# A nanobody against an archaeal SWIM-type domain

A phenylalanine ends the target's chain, at the tip of a loop rich in small and aromatic residues. That loop, a nearby helix and neighboring strands and loops formed the nanobody's site on this SWIM-type domain-containing protein from Archaea.

Target sequence: MPSKIVPRLKRARRINDEEISIQKLGENRIEAIIGDYHLVIDLENRIILHDCADWSRCIPQKRFCKHLGKLFLTLPKEKSIEILRKIFSEKPYWEFRPYAGF

Starting nanobody: QVQLQESGGGLVQAGGSLRLSCVASGRTENIDLMVWFRQAPGKERKFVAAIFFGFPFYAESVKGRFTISRDNAKNTVHLQMNSLKPEDTAVYYCHSRDGRTREFYWGKGTQVTVSS

All structures and outcomes here came from computation, and none from experiment. Residues are numbered sequentially along each chain, without an antibody numbering scheme. Each mutant was built on the best design so far, the incumbent, and compared with it.

## CDR3 and the target's tail

The first mutant was His95Arg + Phe104Tyr. The binder's His95 had packed against and hydrogen-bonded to the backbone of target Ala100, while Phe104 lay on target Tyr99, Ala100 and Gly101. The pair outperformed the start in silico and became the incumbent. Arg95 kept the hydrogen bond, and Tyr104 still covered Ala100 and Gly101. Neither mutation can be credited alone.

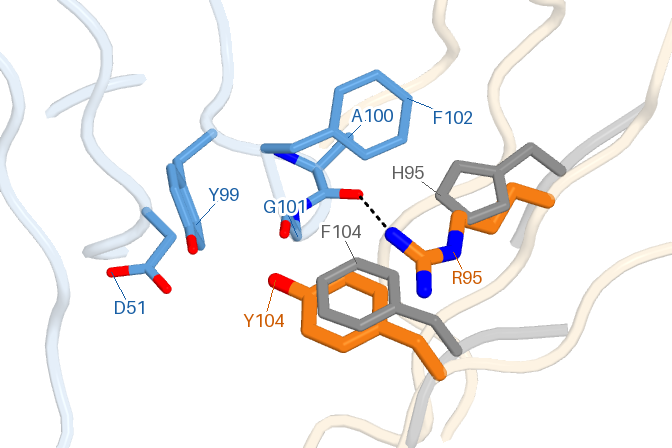
His95Arg + Phe104Tyr near target Tyr99, Ala100 and Gly101, with old side chains gray, new ones orange and target residues blue. Here and below, any dashes link polar atoms that lie close in one sampled model; the text goes by what most predictions agree on, which may be fewer bonds.

Tyr104Gln replaced the ring resting on target Ala100 and Gly101. The predicted effect was strongly negative. Glutamine only grazed those residues, suggesting that this stretch, with almost no side chains of its own, needs a broad, flat partner.

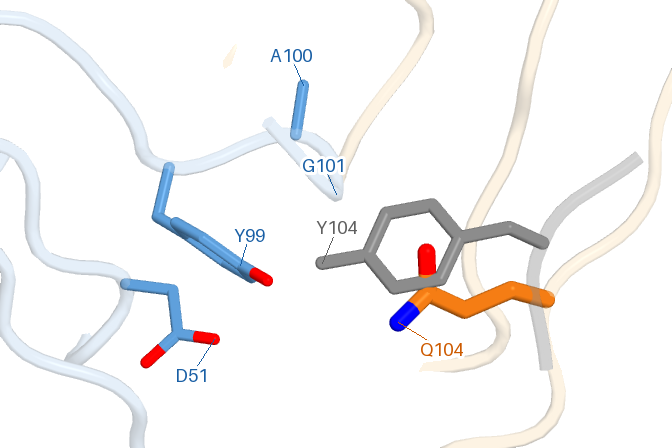
Tyr104Gln beside target Ala100 and Gly101.

## Around the helix and the tail

Phe55Arg changed a CDR2 residue that had only brushed target Ser56. It scored above the incumbent and was kept. Arginine packed against target Ser56 and Arg57, and the added contact may have outweighed the cost of bringing two positive charges together.

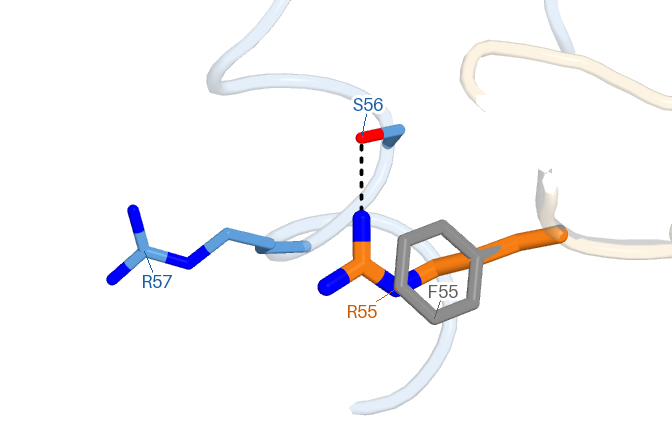
Phe55Arg beside target Ser56 and Arg57.

Phe52Ser + Phe57Tyr altered two CDR2 rings. Phe52 had contacted target Asp51, Trp55, Ser56, Ile59 and Pro98, and Phe57 had covered target Ser56, Ile59, Pro60 and Pro98. This mutant was expected to be a much weaker binder. Ser52 made no lasting contact, and Tyr57 retained only Ile59 and Pro98. Emptying position 52 was the likelier cause, though the mutations were not separated.

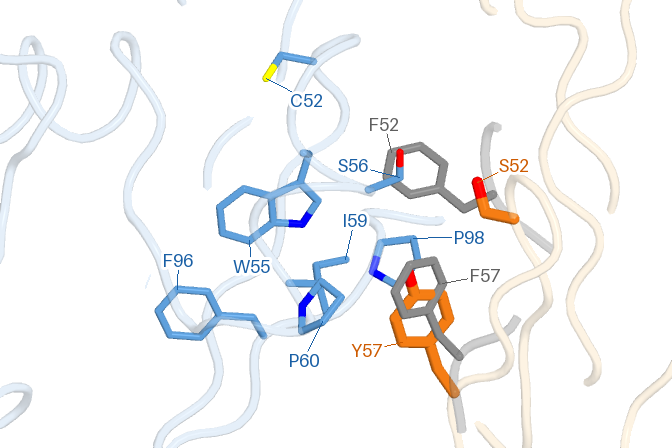
Phe52Ser + Phe57Tyr near target Trp55, Ser56, Ile59 and Pro98.

In CDR1, Leu33Trp enlarged a side chain that sat against target Ala100. It was far inferior by the score. Tryptophan kept that contact and added target Tyr99, so the contacts do not explain the drop. The ring may have been too bulky.

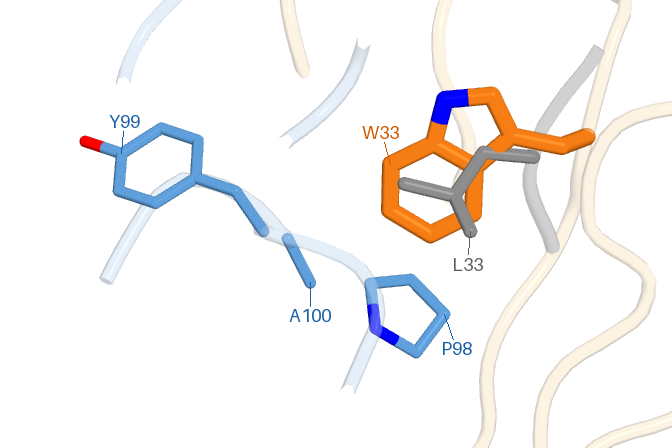
Leu33Trp beside target Pro98, Tyr99 and Ala100.

Phe53Asp put a charge where a CDR2 ring had rested on target Ala53 and Ser56. It underperformed in silico. Aspartate hydrogen-bonded to Ser56 and formed a salt bridge with target Arg57, but the Ala53 contact went, as did binder Phe52's contact with target Ile59. The polar gains apparently did not repay the lost packing.

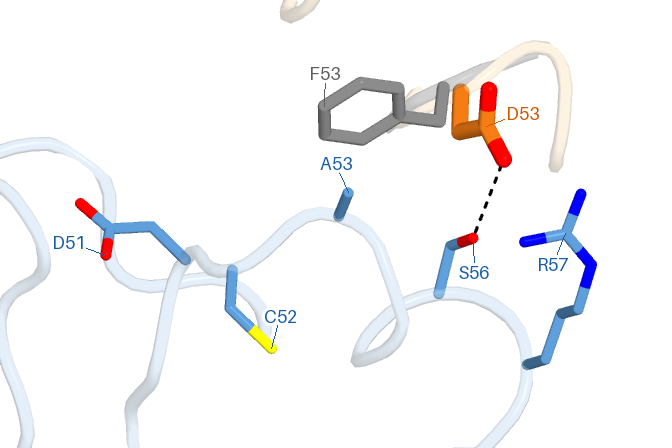
Phe53Asp near target Ala53, Ser56 and Arg57.

Phe57Arg + Arg102Phe changed both the binder's ring over target Ile59 and Pro98 and a CDR3 arginine that touched target Tyr37 and hydrogen-bonded to the backbone of target Asp36. The mutant scored far below the incumbent. It could not be placed reliably on the target, so neither new contacts nor individual blame could be assigned.

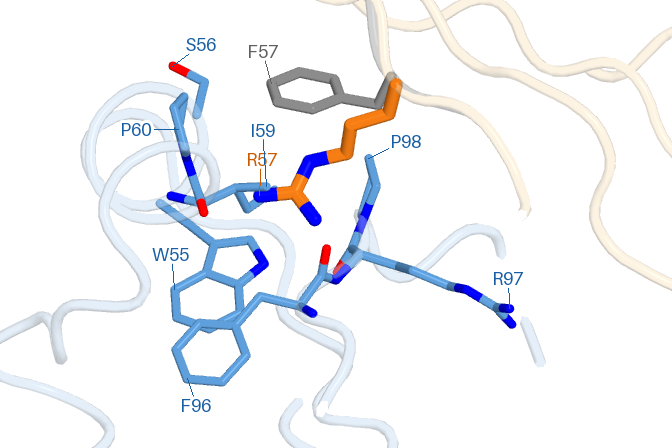
Phe57Arg, from the double mutant laid onto the earlier pose, near target Ile59, Pro60 and Pro98.

Phe52Tyr added a hydroxyl to the ring nestled among target Asp51, Trp55, Ser56, Ile59 and Pro98. The predicted effect was negative. Tyrosine preserved that packing and hydrogen-bonded to the backbones of target Asp51 and Cys52. The contacts leave the loss unexplained, although stripping water from a hydroxyl can cost more than its new bonds return.

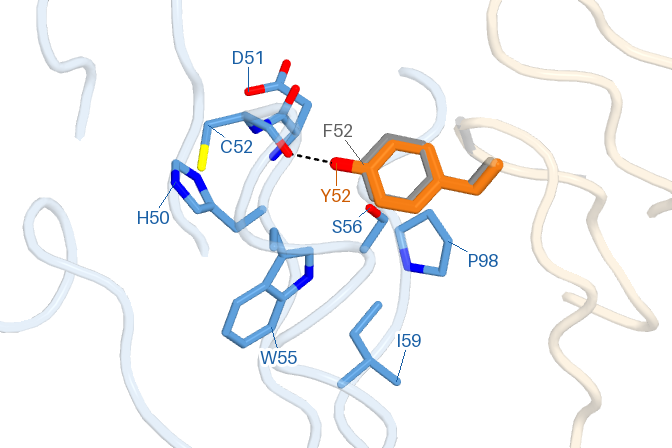
Phe52Tyr among target Asp51, Cys52, Trp55 and Ile59.

## The nonpolar contacts of CDR2 and CDR3

Tyr104Asp exchanged the binder's cover over target Ala100 and Gly101 for a short acid. It underperformed badly in silico. Aspartate had no stable contact with the target, probably being too short and polar to stand in for a ring.

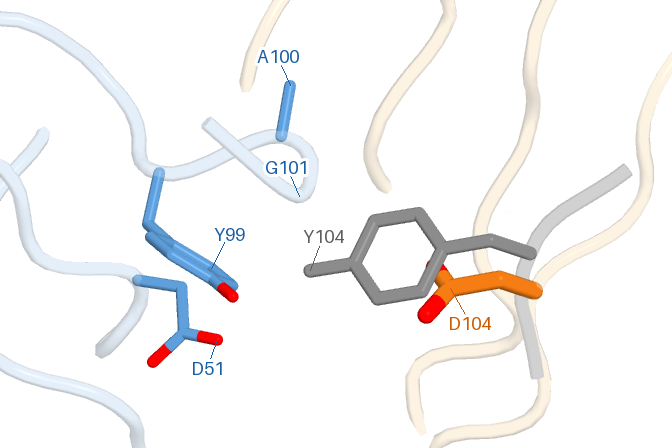
Tyr104Asp near target Ala100 and Gly101.

Phe57Met put a flexible chain in place of the ring on target Ser56, Ile59, Pro60 and Pro98. The score was essentially unchanged, and the incumbent stayed. Methionine lost Pro60 but held the others, while binder Leu33 and Phe47 gained contact with Pro98. This position seemed not to require an aromatic.

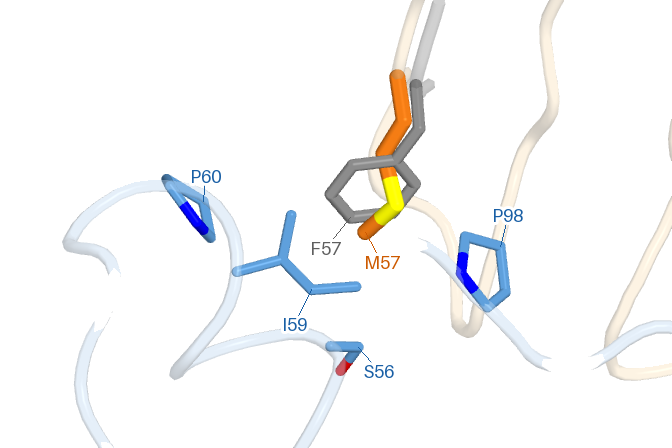
Phe57Met beside target Ser56, Ile59, Pro60 and Pro98.

Tyr104Pro again removed the ring from target Ala100 and Gly101. The result was inferior by the score. Proline did not stay in touch with the target, suggesting that nonpolar character without reach was not enough.

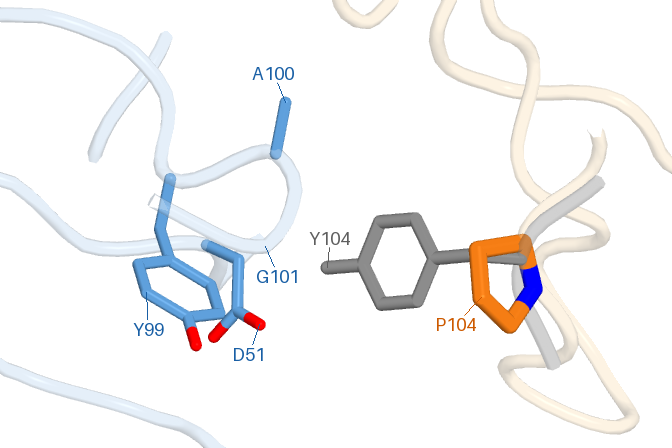
Tyr104Pro near target Ala100 and Gly101.

Phe53Asn placed a neutral amide where the binder had packed on target Ala53 and Ser56. It was expected to be a weaker binder. Asparagine hardly reached either, and binder Phe52 again lost target Ile59. As with aspartate, a small polar group seemed a poor substitute for the ring.

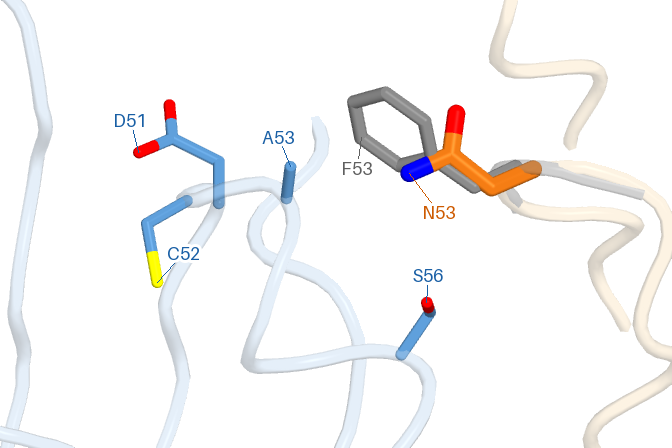
Phe53Asn near target Ala53 and Ser56.

## Asp51, Pro98 and their surroundings

Arg97Ile removed a CDR3 arginine that formed a salt bridge with target Asp51 and hydrogen-bonded to its backbone. The mutant scored below the incumbent. Isoleucine packed on target Ala100 instead, and binder Arg102 lost target Tyr37. A nonpolar contact evidently could not replace the charge pairing.

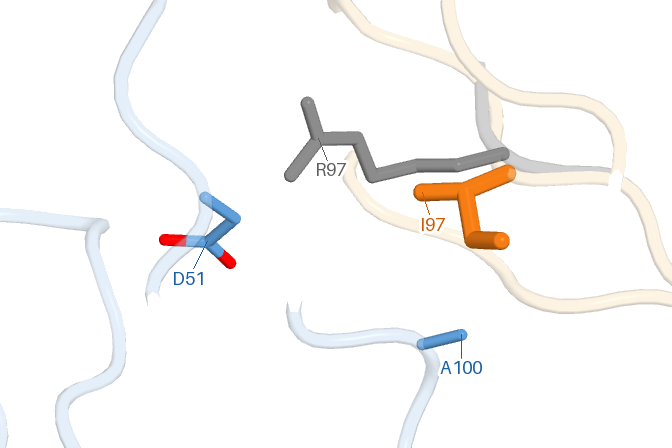
Arg97Ile near target Asp51 and Ala100.

Phe57Leu + Arg97Tyr changed that same partner of target Asp51 along with the ring over target Ser56, Ile59, Pro60 and Pro98. The predicted effect was large and negative. Leu57 kept Ile59 and Pro98, while Tyr97 touched Asp51 without either polar bond. Losing the arginine plausibly contributed, but leucine's share is unknown.

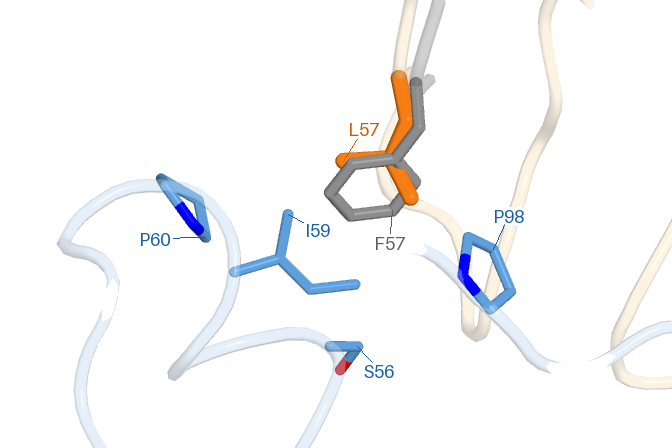
Phe57Leu near target Ser56, Ile59, Pro60 and Pro98.

Ala50Asn enlarged a small CDR2 residue lying just within reach of target Pro98. It was far inferior by the score. No trustworthy model of the complex emerged, so it is only a guess that a polar amide did not fit there.

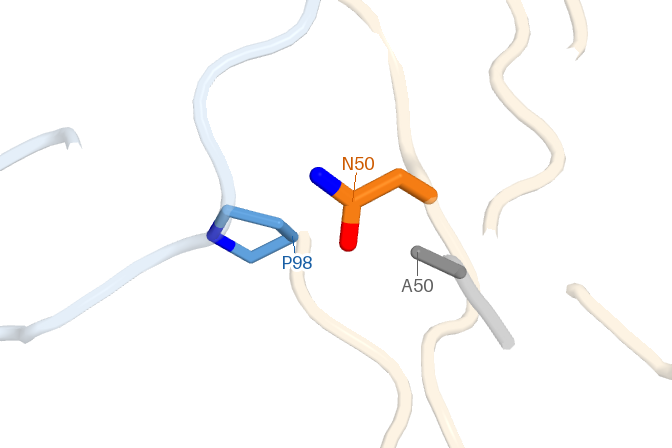
Ala50Asn near target Pro98.

Phe53Tyr + Tyr104Asn altered the binder's rings on target Ala53 and Ser56 and on target Ala100 and Gly101. The pair was expected to be a far weaker binder. Tyr53 kept both its contacts, whereas Asn104 held none. Given the other replacements at 104, asparagine was the main suspect.

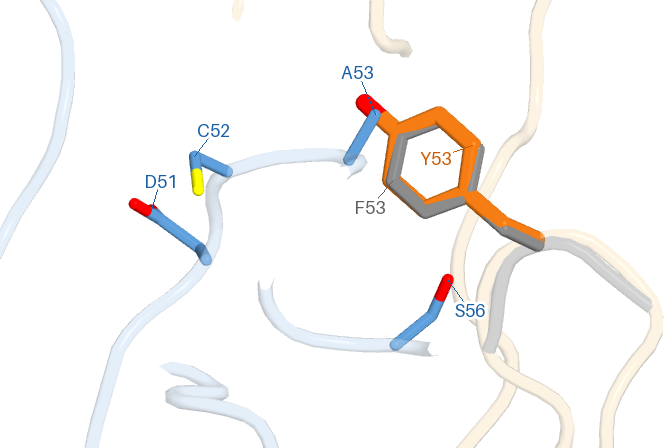
Phe53Tyr beside target Ala53 and Ser56.

Phe57Ile brought a branched aliphatic side chain to the binder position covering target Ser56, Ile59, Pro60 and Pro98. It outperformed the incumbent in silico and replaced it. Isoleucine touched only Ile59 and Pro98, but binder Leu33 and Phe47 closed in on Pro98, and binder Glu60 gained a backbone hydrogen bond to target Glu95. The compact residue may have let the surfaces settle together. Methionine produced the same Pro98 contacts without a gain, so those alone do not explain it.

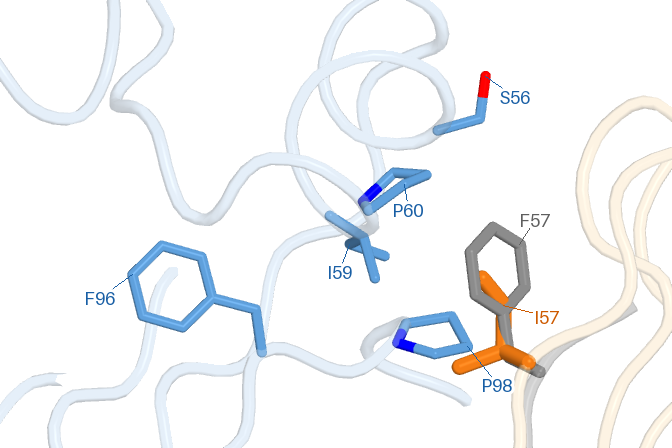
Phe57Ile near target Ser56, Ile59, Pro60 and Pro98.

## What this target wants

The best design carried Phe55Arg + Phe57Ile + His95Arg + Phe104Tyr. It scored far above the start, and its interface was modelled with confidence.

Final nanobody: QVQLQESGGGLVQAGGSLRLSCVASGRTENIDLMVWFRQAPGKERKFVAAIFFGRPIYAESVKGRFTISRDNAKNTVHLQMNSLKPEDTAVYYCRSRDGRTREYYWGKGTQVTVSS

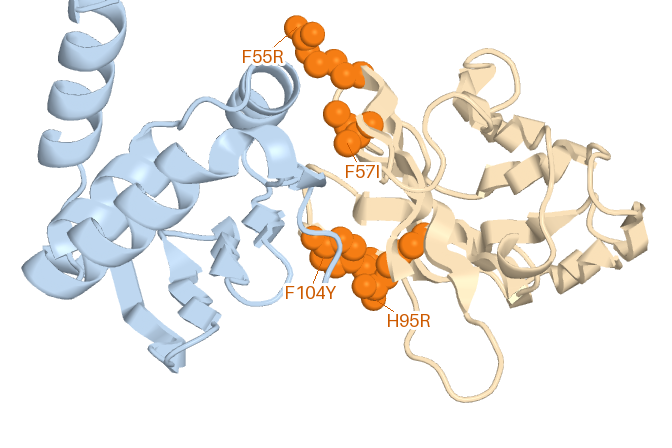
The final complex, with the target pale blue, the binder pale orange and the mutated side chains as orange spheres.

Along the target's tail, the predictions favored an aromatic ring at binder position 104 over Ala100 and Gly101, with binder Arg95 bonding to the Ala100 backbone. Binder Phe37, Arg45 and Trp106 surrounded the terminal Phe102, though these framework positions were never varied.

Around the helix and target Pro98, the predictions favored phenylalanine at binder positions 52 and 53, arginine at 55 and a nonpolar residue at 57, with isoleucine the best tried. Target Asp51 preferred a positive partner at binder position 97, and binder Arg102 supplied another in the final model.

The predictions argued against replacing the rings at 53 and 104 with small or polar residues, adding a hydroxyl at 52, and enlarging Leu33 to tryptophan or Ala50 to asparagine. New hydrogen bonds and salt bridges did not guarantee a better score, especially when packing was lost in exchange.